# Fitting a nanobody to the helices of VapC9

How does a binder cover a patch of greasy helical side chains while accommodating the charged and polar groups around it? That is the problem posed by this site on an archaeal VapC9 PIN-like domain-containing protein, where valines and leucines lie among glutamate, lysine and arginine. All structures and outcomes here, whether gains, losses or ties, are computational predictions, not measurements.

Target sequence: MQKVLVDTCGWVAIVEAGLHLDQELSNLVGTFELVLLKSVEEELQEIQAQRAGTLLLDLLEKKSIQGEPPADAGNHTDDHLLALAKENSWPVITVDTGLKQRLVETGCQVIEVAQRRRLRMLK

Starting nanobody: QVQLQESGGGSVQAGGSLTLSCAASGYTPAISFMGWFRQAPGKENEGVAAIMDSLDVTTYADSVKGRFTISRDNAKDTVYLRMNSLKPEDTAIYYCASIILRVRSLSREVYWGQGTQVTVSS

A model of the two together, with the target as the first chain:
Amino acid sequence: MQKVLVDTCGWVAIVEAGLHLDQELSNLVGTFELVLLKSVEEELQEIQAQRAGTLLLDLLEKKSIQGEPPADAGNHTDDHLLALAKENSWPVITVDTGLKQRLVETGCQVIEVAQRRRLRMLK
Amino acid sequence: QVQLQESGGGSVQAGGSLTLSCAASGYTPAISFMGWFRQAPGKENEGVAAIMDSLDVTTYADSVKGRFTISRDNAKDTVYLRMNSLKPEDTAIYYCASIILRVRSLSREVYWGQGTQVTVSS
Repeated sequence: MQKVLVDTCGWVAIVEAGLHLDQELSNLVGTFELVLLKSVEEELQEIQAQRAGTLLLDLLEKKSIQGEPPADAGNHTDDHLLALAKENSWPVITVDTGLKQRLVETGCQVIEVAQRRRLRMLK
Repeated sequence: QVQLQESGGGSVQAGGSLTLSCAASGYTPAISFMGWFRQAPGKENEGVAAIMDSLDVTTYADSVKGRFTISRDNAKDTVYLRMNSLKPEDTAIYYCASIILRVRSLSREVYWGQGTQVTVSS
């Protein structure tokens, strides 16, 4: 079972694209489990200030498990994602160019949202 | 822009059933998820149920779990809320909403229907 980290913008991009997440992600990594970091959850909370947005987190929690950063990871969400991806060799779904560059430089796998409602592994 | 039309509301005795429908129209294919919300007199708007096809998930408020079922017919662009075992506490105006997320601004847009009244008498 492959653990997969998802950045805040990664979640929003997946949902905005309307891609078939189970099919697309399983084609890349096989059986998987999505990890919703607390810091990512907090950023998504800011997006869902109204009750409609509250249902967003409820939906995403049905699709993921909760995760916590390592104690020494700092305070920024990008640092949390990088630390966990490096320590565990977990791929990260993101569309943030800066985070992608940091992940690649660290030797971590990146999954990006591609055109035509697809996911692909950055190589 | 998305336009939403609810139907199926009305009056029913406690223990009864109703099915609400919400038909979506317009040229915005980027609806991220749809849901039902309700507002009872003197209370805040409350999320009732939501469905997101891309993730194949649904969710429900604790107060309606086991009694309400949300579903979607993609061929008709229609979302349903089947409400069973209705209680007087379920009396409210029920609103359909479509929610669109925007990755560029990390924001959301919410489109609301006009609402449909559900009244449950004891």

Residues are numbered sequentially along each chain, without an antibody numbering scheme. Each round mutates the nanobody and is compared with the parent sequence, the best design up to that point.

## Across the three binding loops

Q: Phe33 in CDR1 rests against the target's Leu56 and Leu59. What does F33M do?

A: It is disfavored by the calculation. Methionine reaches the same leucines, but a flexible chain probably covers them less well than a rigid ring.

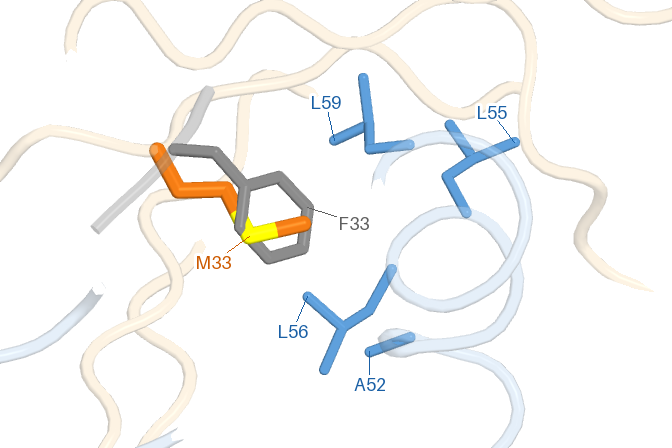
F33M beside target Leu55, Leu56 and Leu59, with the old side chain gray, the new one orange and target residues blue. These views use one predicted model apiece and draw its polar contacts as dashes; the discussion ignores those that don't recur across predictions.

Q: Val110 in CDR3 only grazes the target's Ala52. How does V110H fare?

A: Predicted affinity is much lower, and the model cannot place the nanobody reliably. So slight an original contact does not explain the loss.

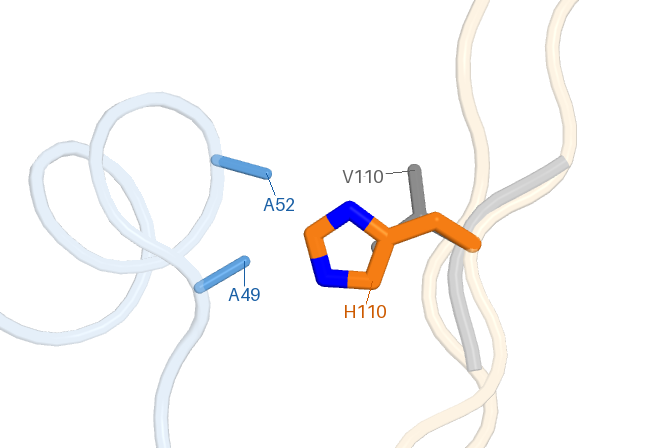
V110H near target Ala49 and Ala52.

Q: Binder Ser54 meets the target's Gly18 and hydrogen-bonds to Leu21, backbone to backbone. Binder Leu101 covers target Val15 and Leu56. What happens with S54L, L101I and V110D together?

A: The combination is strongly disfavored by the calculation. No dependable binding arrangement emerges, and the blame cannot be assigned to one mutation.

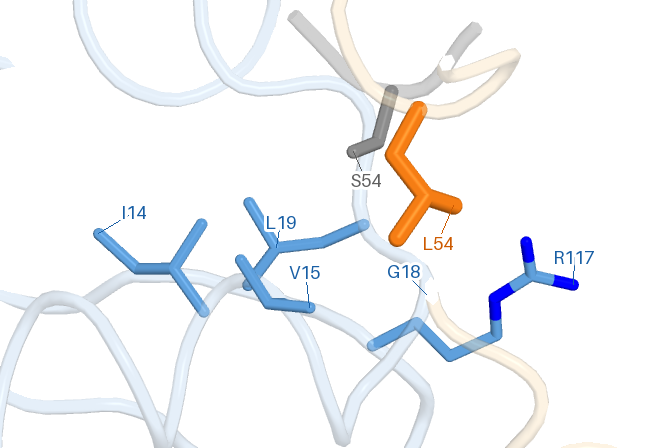
S54L near target Val15, Gly18 and Leu19.

## CDR2 around the target's Leu59

Q: The binder's small Ala50 sits against target Leu55 and Leu59. What comes of A50W?

A: It is expected to hurt badly. The docking becomes uncertain, plausibly because an indole ring needs more room than this spot offers.

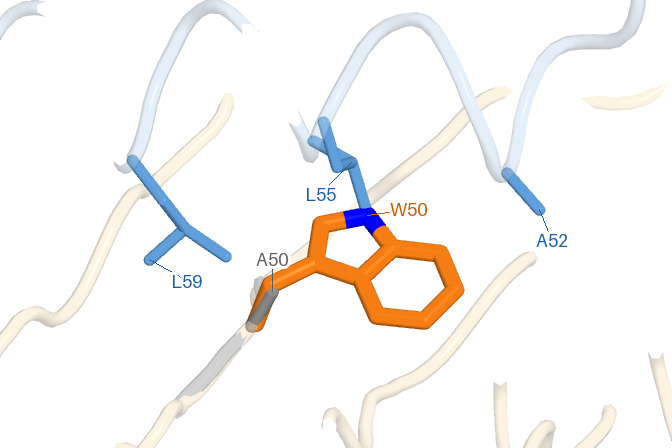
A50W, laid onto the earlier design's pose, with target Ala52, Leu55 and Leu59.

Q: Binder Met52 contacts target Val15 and Leu59. What is the effect of M52I?

A: Predicted affinity is much higher, and M52I joins the parent sequence. Isoleucine keeps both partners, while binder Phe33 now reaches target Val15 and binder Leu101 reaches Val12. The compact, branched side chain may let its neighbors settle closer.

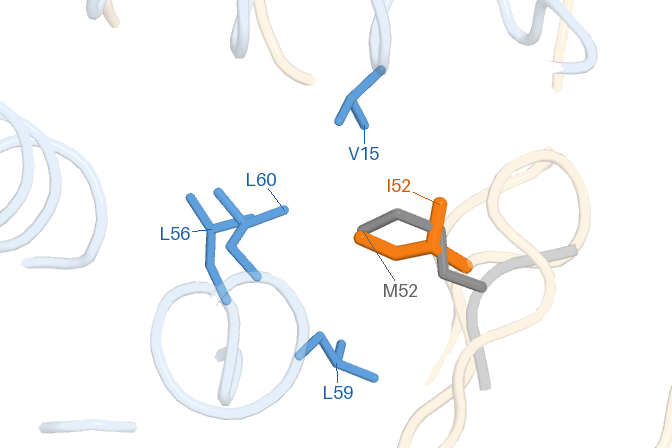
M52I among target Val15, Leu56, Leu59 and Leu60.

Q: Binder Thr59 lies against target Asp58, Leu59 and Lys62. How is T59I judged?

A: It is predicted to be very harmful, leaving no trustworthy model of the complex. Threonine's hydroxyl may suit these charged neighbors better than extra hydrocarbon does.

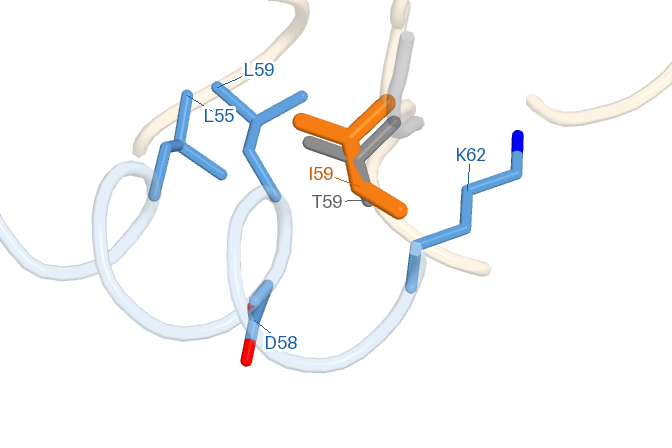
T59I beside target Asp58, Leu59 and Lys62.

## CDR3 and the helices beneath it

Q: Binder Arg108 leans on target Ile47 and Gln48 and hydrogen-bonds to the Ile47 backbone. What does R108M change?

A: The calculation favors it, so it is carried forward. Methionine contacts target Gln48, Arg51 and Leu56, and its backbone hydrogen-bonds to Arg51. Removing a positive charge near that arginine while reaching a leucine probably accounts for the gain.

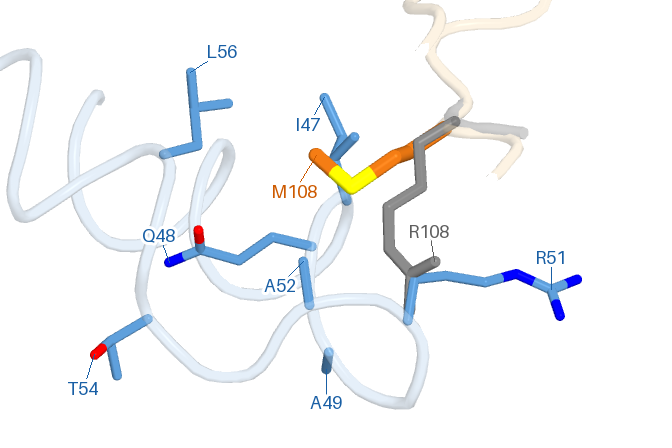
R108M with target Ile47, Gln48, Arg51 and Leu56.

Q: Binder Leu101 now spans target Val12, Val15 and Leu56. What follows from L101H?

A: Predicted affinity is far lower. Histidine retains only Leu56, and binder Ile52 also loses target Val15. A flat, polar ring seems a poor filler for this hydrocarbon surface.

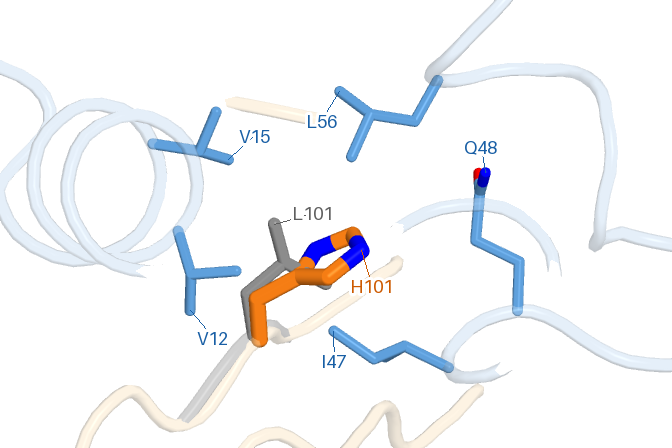
L101H facing target Val12, Val15 and Leu56.

Q: Along with Leu101 on that patch, binder Leu106 covers target Cys9 and Val12, and binder Ser107 brushes Ile47. What about L101K, L106R and S107G together?

A: The set is expected to hurt severely, and the model finds no convincing placement. Burying positive charges on nonpolar ground is a likely cause, though glycine could also loosen the loop.

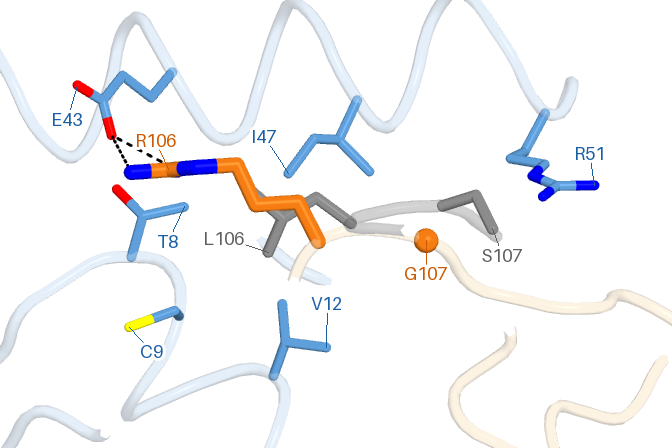
L106R and S107G near target Cys9, Val12 and Ile47.

## The rim of the site

Q: Pro29 in CDR1 has no lasting contact with the target. What does P29D do?

A: It is predicted to be harmless but no help, and the parent sequence stays. Aspartate just skims the target's Arg117, apparently too loosely for the opposite charges to matter.

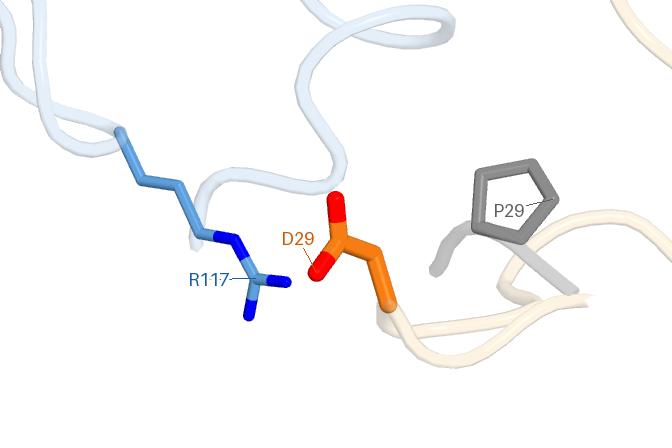
P29D near target Arg117.

Q: Next door, binder Ala30 makes glancing contact with target Arg117. How does A30L compare?

A: Predicted affinity is about the same, so the mutation is not kept. Leucine contacts target Gly18 and Arg117, but this edge probably offers little nonpolar surface to bury.

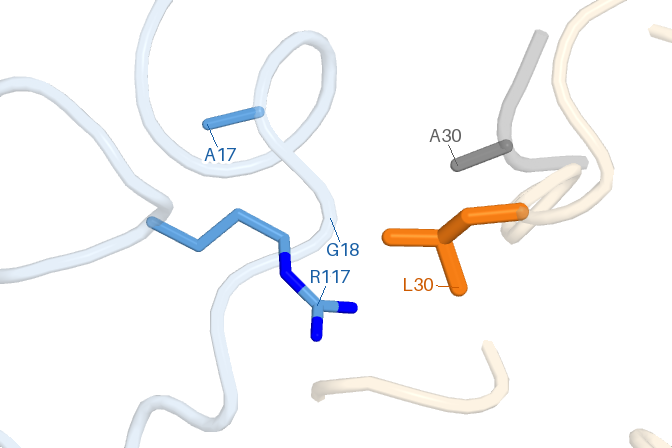
A30L beside target Ala17, Gly18 and Arg117.

Q: The binder's Leu55, in CDR2, nestles against target Leu21 and Lys63, and its backbone hydrogen-bonds to that lysine. What results from L55R?

A: The calculation strongly disfavors it. The nanobody shifts, arginine only brushes target His20, and binder Ser54 loses its hold on Gly18 and Leu19. Leucine's nonpolar fit probably helps to anchor this turn.

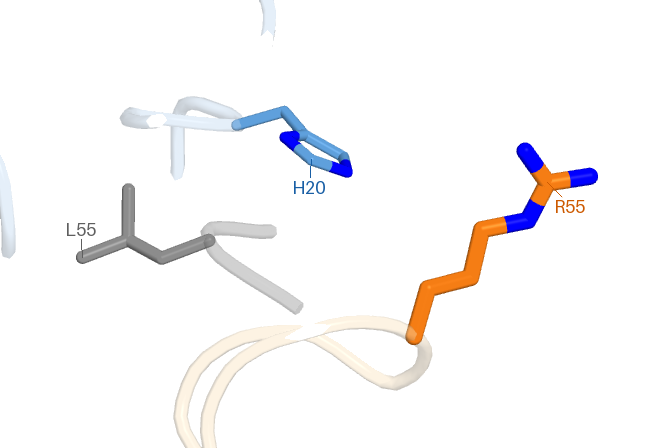
L55R near target His20, with the old binder laid onto the new pose.

## The two flanks, CDR2 and CDR3

Q: Binder Ala50 now touches target Leu55, binder Val57 touches Leu59 and Lys63, and binder Val110 touches Arg51. What happens with A50W, V57I and V110D?

A: Together they are predicted to be very harmful. Trp50 reaches target Leu55 and Leu59, Ile57 keeps valine's partners, and Asp110 trades Arg51 for Ala49. Binder Phe33 and Ile52 both lose target Val15. Tryptophan may be propping the surfaces apart, consistent with its earlier result alone, but the other mutations may contribute.

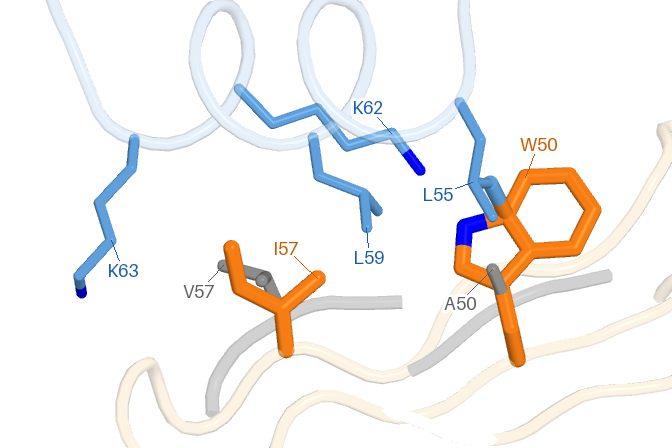
V57I and A50W with target Leu55, Leu59, Lys62 and Lys63.

Q: Binder Val103 contacts target Cys9, Val12, Ala13 and Glu16, while binder Pro29 and Ser105 have no steady partners. How do P29D, V103A and S105T fare together?

A: They are expected to help, and all three enter the parent sequence. Ala103 keeps target Val12, Ala13 and a backbone hydrogen bond to Glu16. Asp29 grazes Arg117, and Thr105 has no stable contact. Elsewhere, binder Thr58 gains a backbone hydrogen bond to target Lys62. Since P29D alone was neutral, the CDR3 changes may let the nanobody reseat, but neither is tested alone.

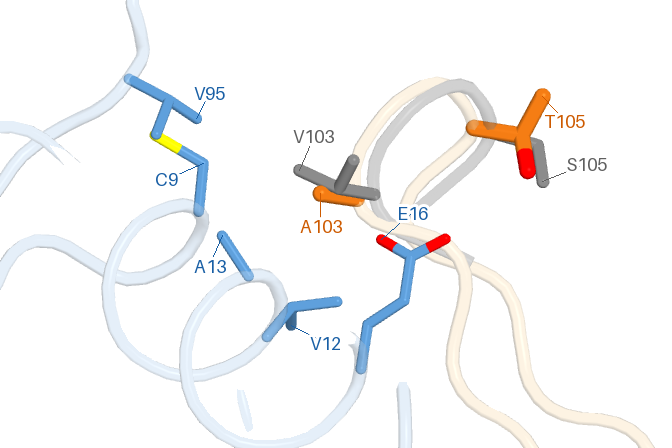
V103A and S105T near target Cys9, Val12, Ala13 and Glu16.

Q: The binder's Leu55 still rests on target Leu21 and Lys63. What is the effect of L55G?

A: Predicted affinity is much lower. Glycine makes no lasting contact, and binder Ser54 loses its backbone pairing with target Leu21. As with arginine, removing the leucine appears to unseat the turn.

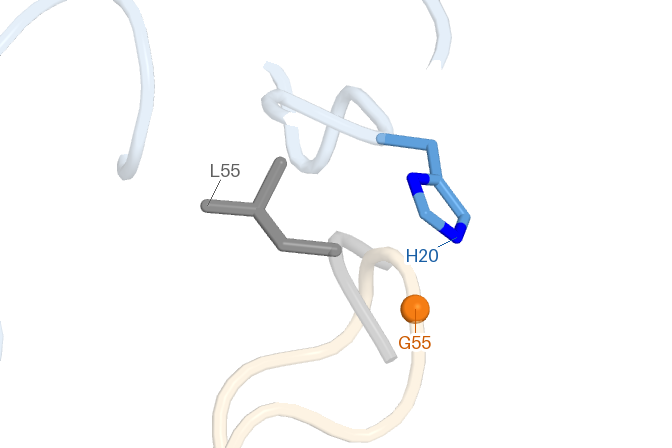
L55G near target His20, with the old binder laid onto the new pose.

Q: Binder Leu106 contacts target Cys9, Val12 and Ile47, and its backbone hydrogen-bonds to Gln50. What does L106I do?

A: The calculation sees essentially no difference, and leucine stays. Isoleucine loses Val12 but keeps the rest, suggesting that either branched shape serves here.

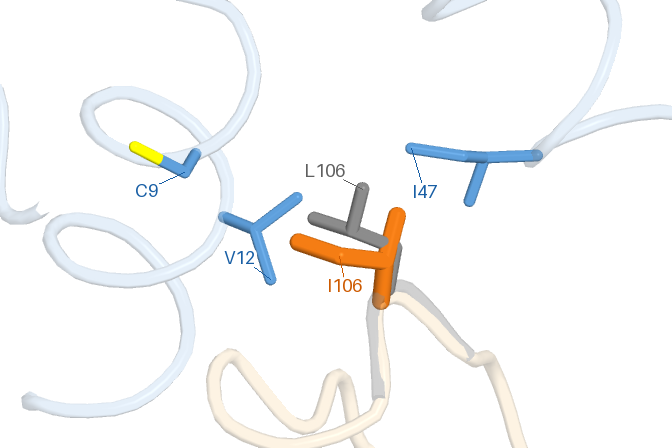
L106I with target Cys9, Val12 and Ile47.

## The whole interface

The best design carries P29D, M52I, V103A, S105T and R108M. Its predicted affinity is much higher than that of the starting nanobody, and its interface is modelled with confidence.

Final nanobody: QVQLQESGGGSVQAGGSLTLSCAASGYTDAISFMGWFRQAPGKENEGVAAIIDSLDVTTYADSVKGRFTISRDNAKDTVYLRMNSLKPEDTAIYYCASIILRARTLSMEVYWGQGTQVTVSS

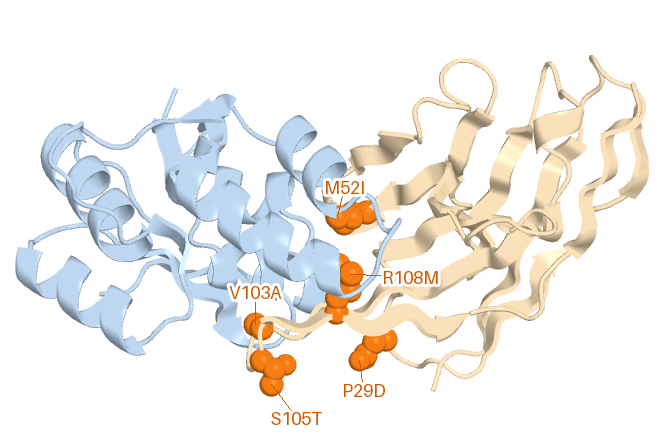
The final complex, with the target pale blue, the binder pale orange and the side chains that differ from the start as orange spheres.

The predictions favor a closely fitted nonpolar center over the target's Val12, Val15, Leu56 and Leu59, supplied by the binder's aromatic Phe33 and branched Ile52 and Leu101. In CDR3 they prefer methionine to arginine at 108 and accept leucine or isoleucine at 106. Alanine at 103 is supported only as part of a combination.

In CDR2 they favor a small residue at 50, threonine at 59 and leucine at 55, beside the backbone pairing of binder Ser54 with target Leu21. The final model also has salt bridges at the margins, from binder Arg102 to target Glu16 and from binder Glu109 to target Arg51, though neither binder residue is varied.

The calculations argue against tryptophan at binder position 50, arginine or glycine at 55, isoleucine at 59, polar side chains at 101 and histidine at 110. Added contact at the rim, from positions 29 and 30, brings little predicted benefit by itself.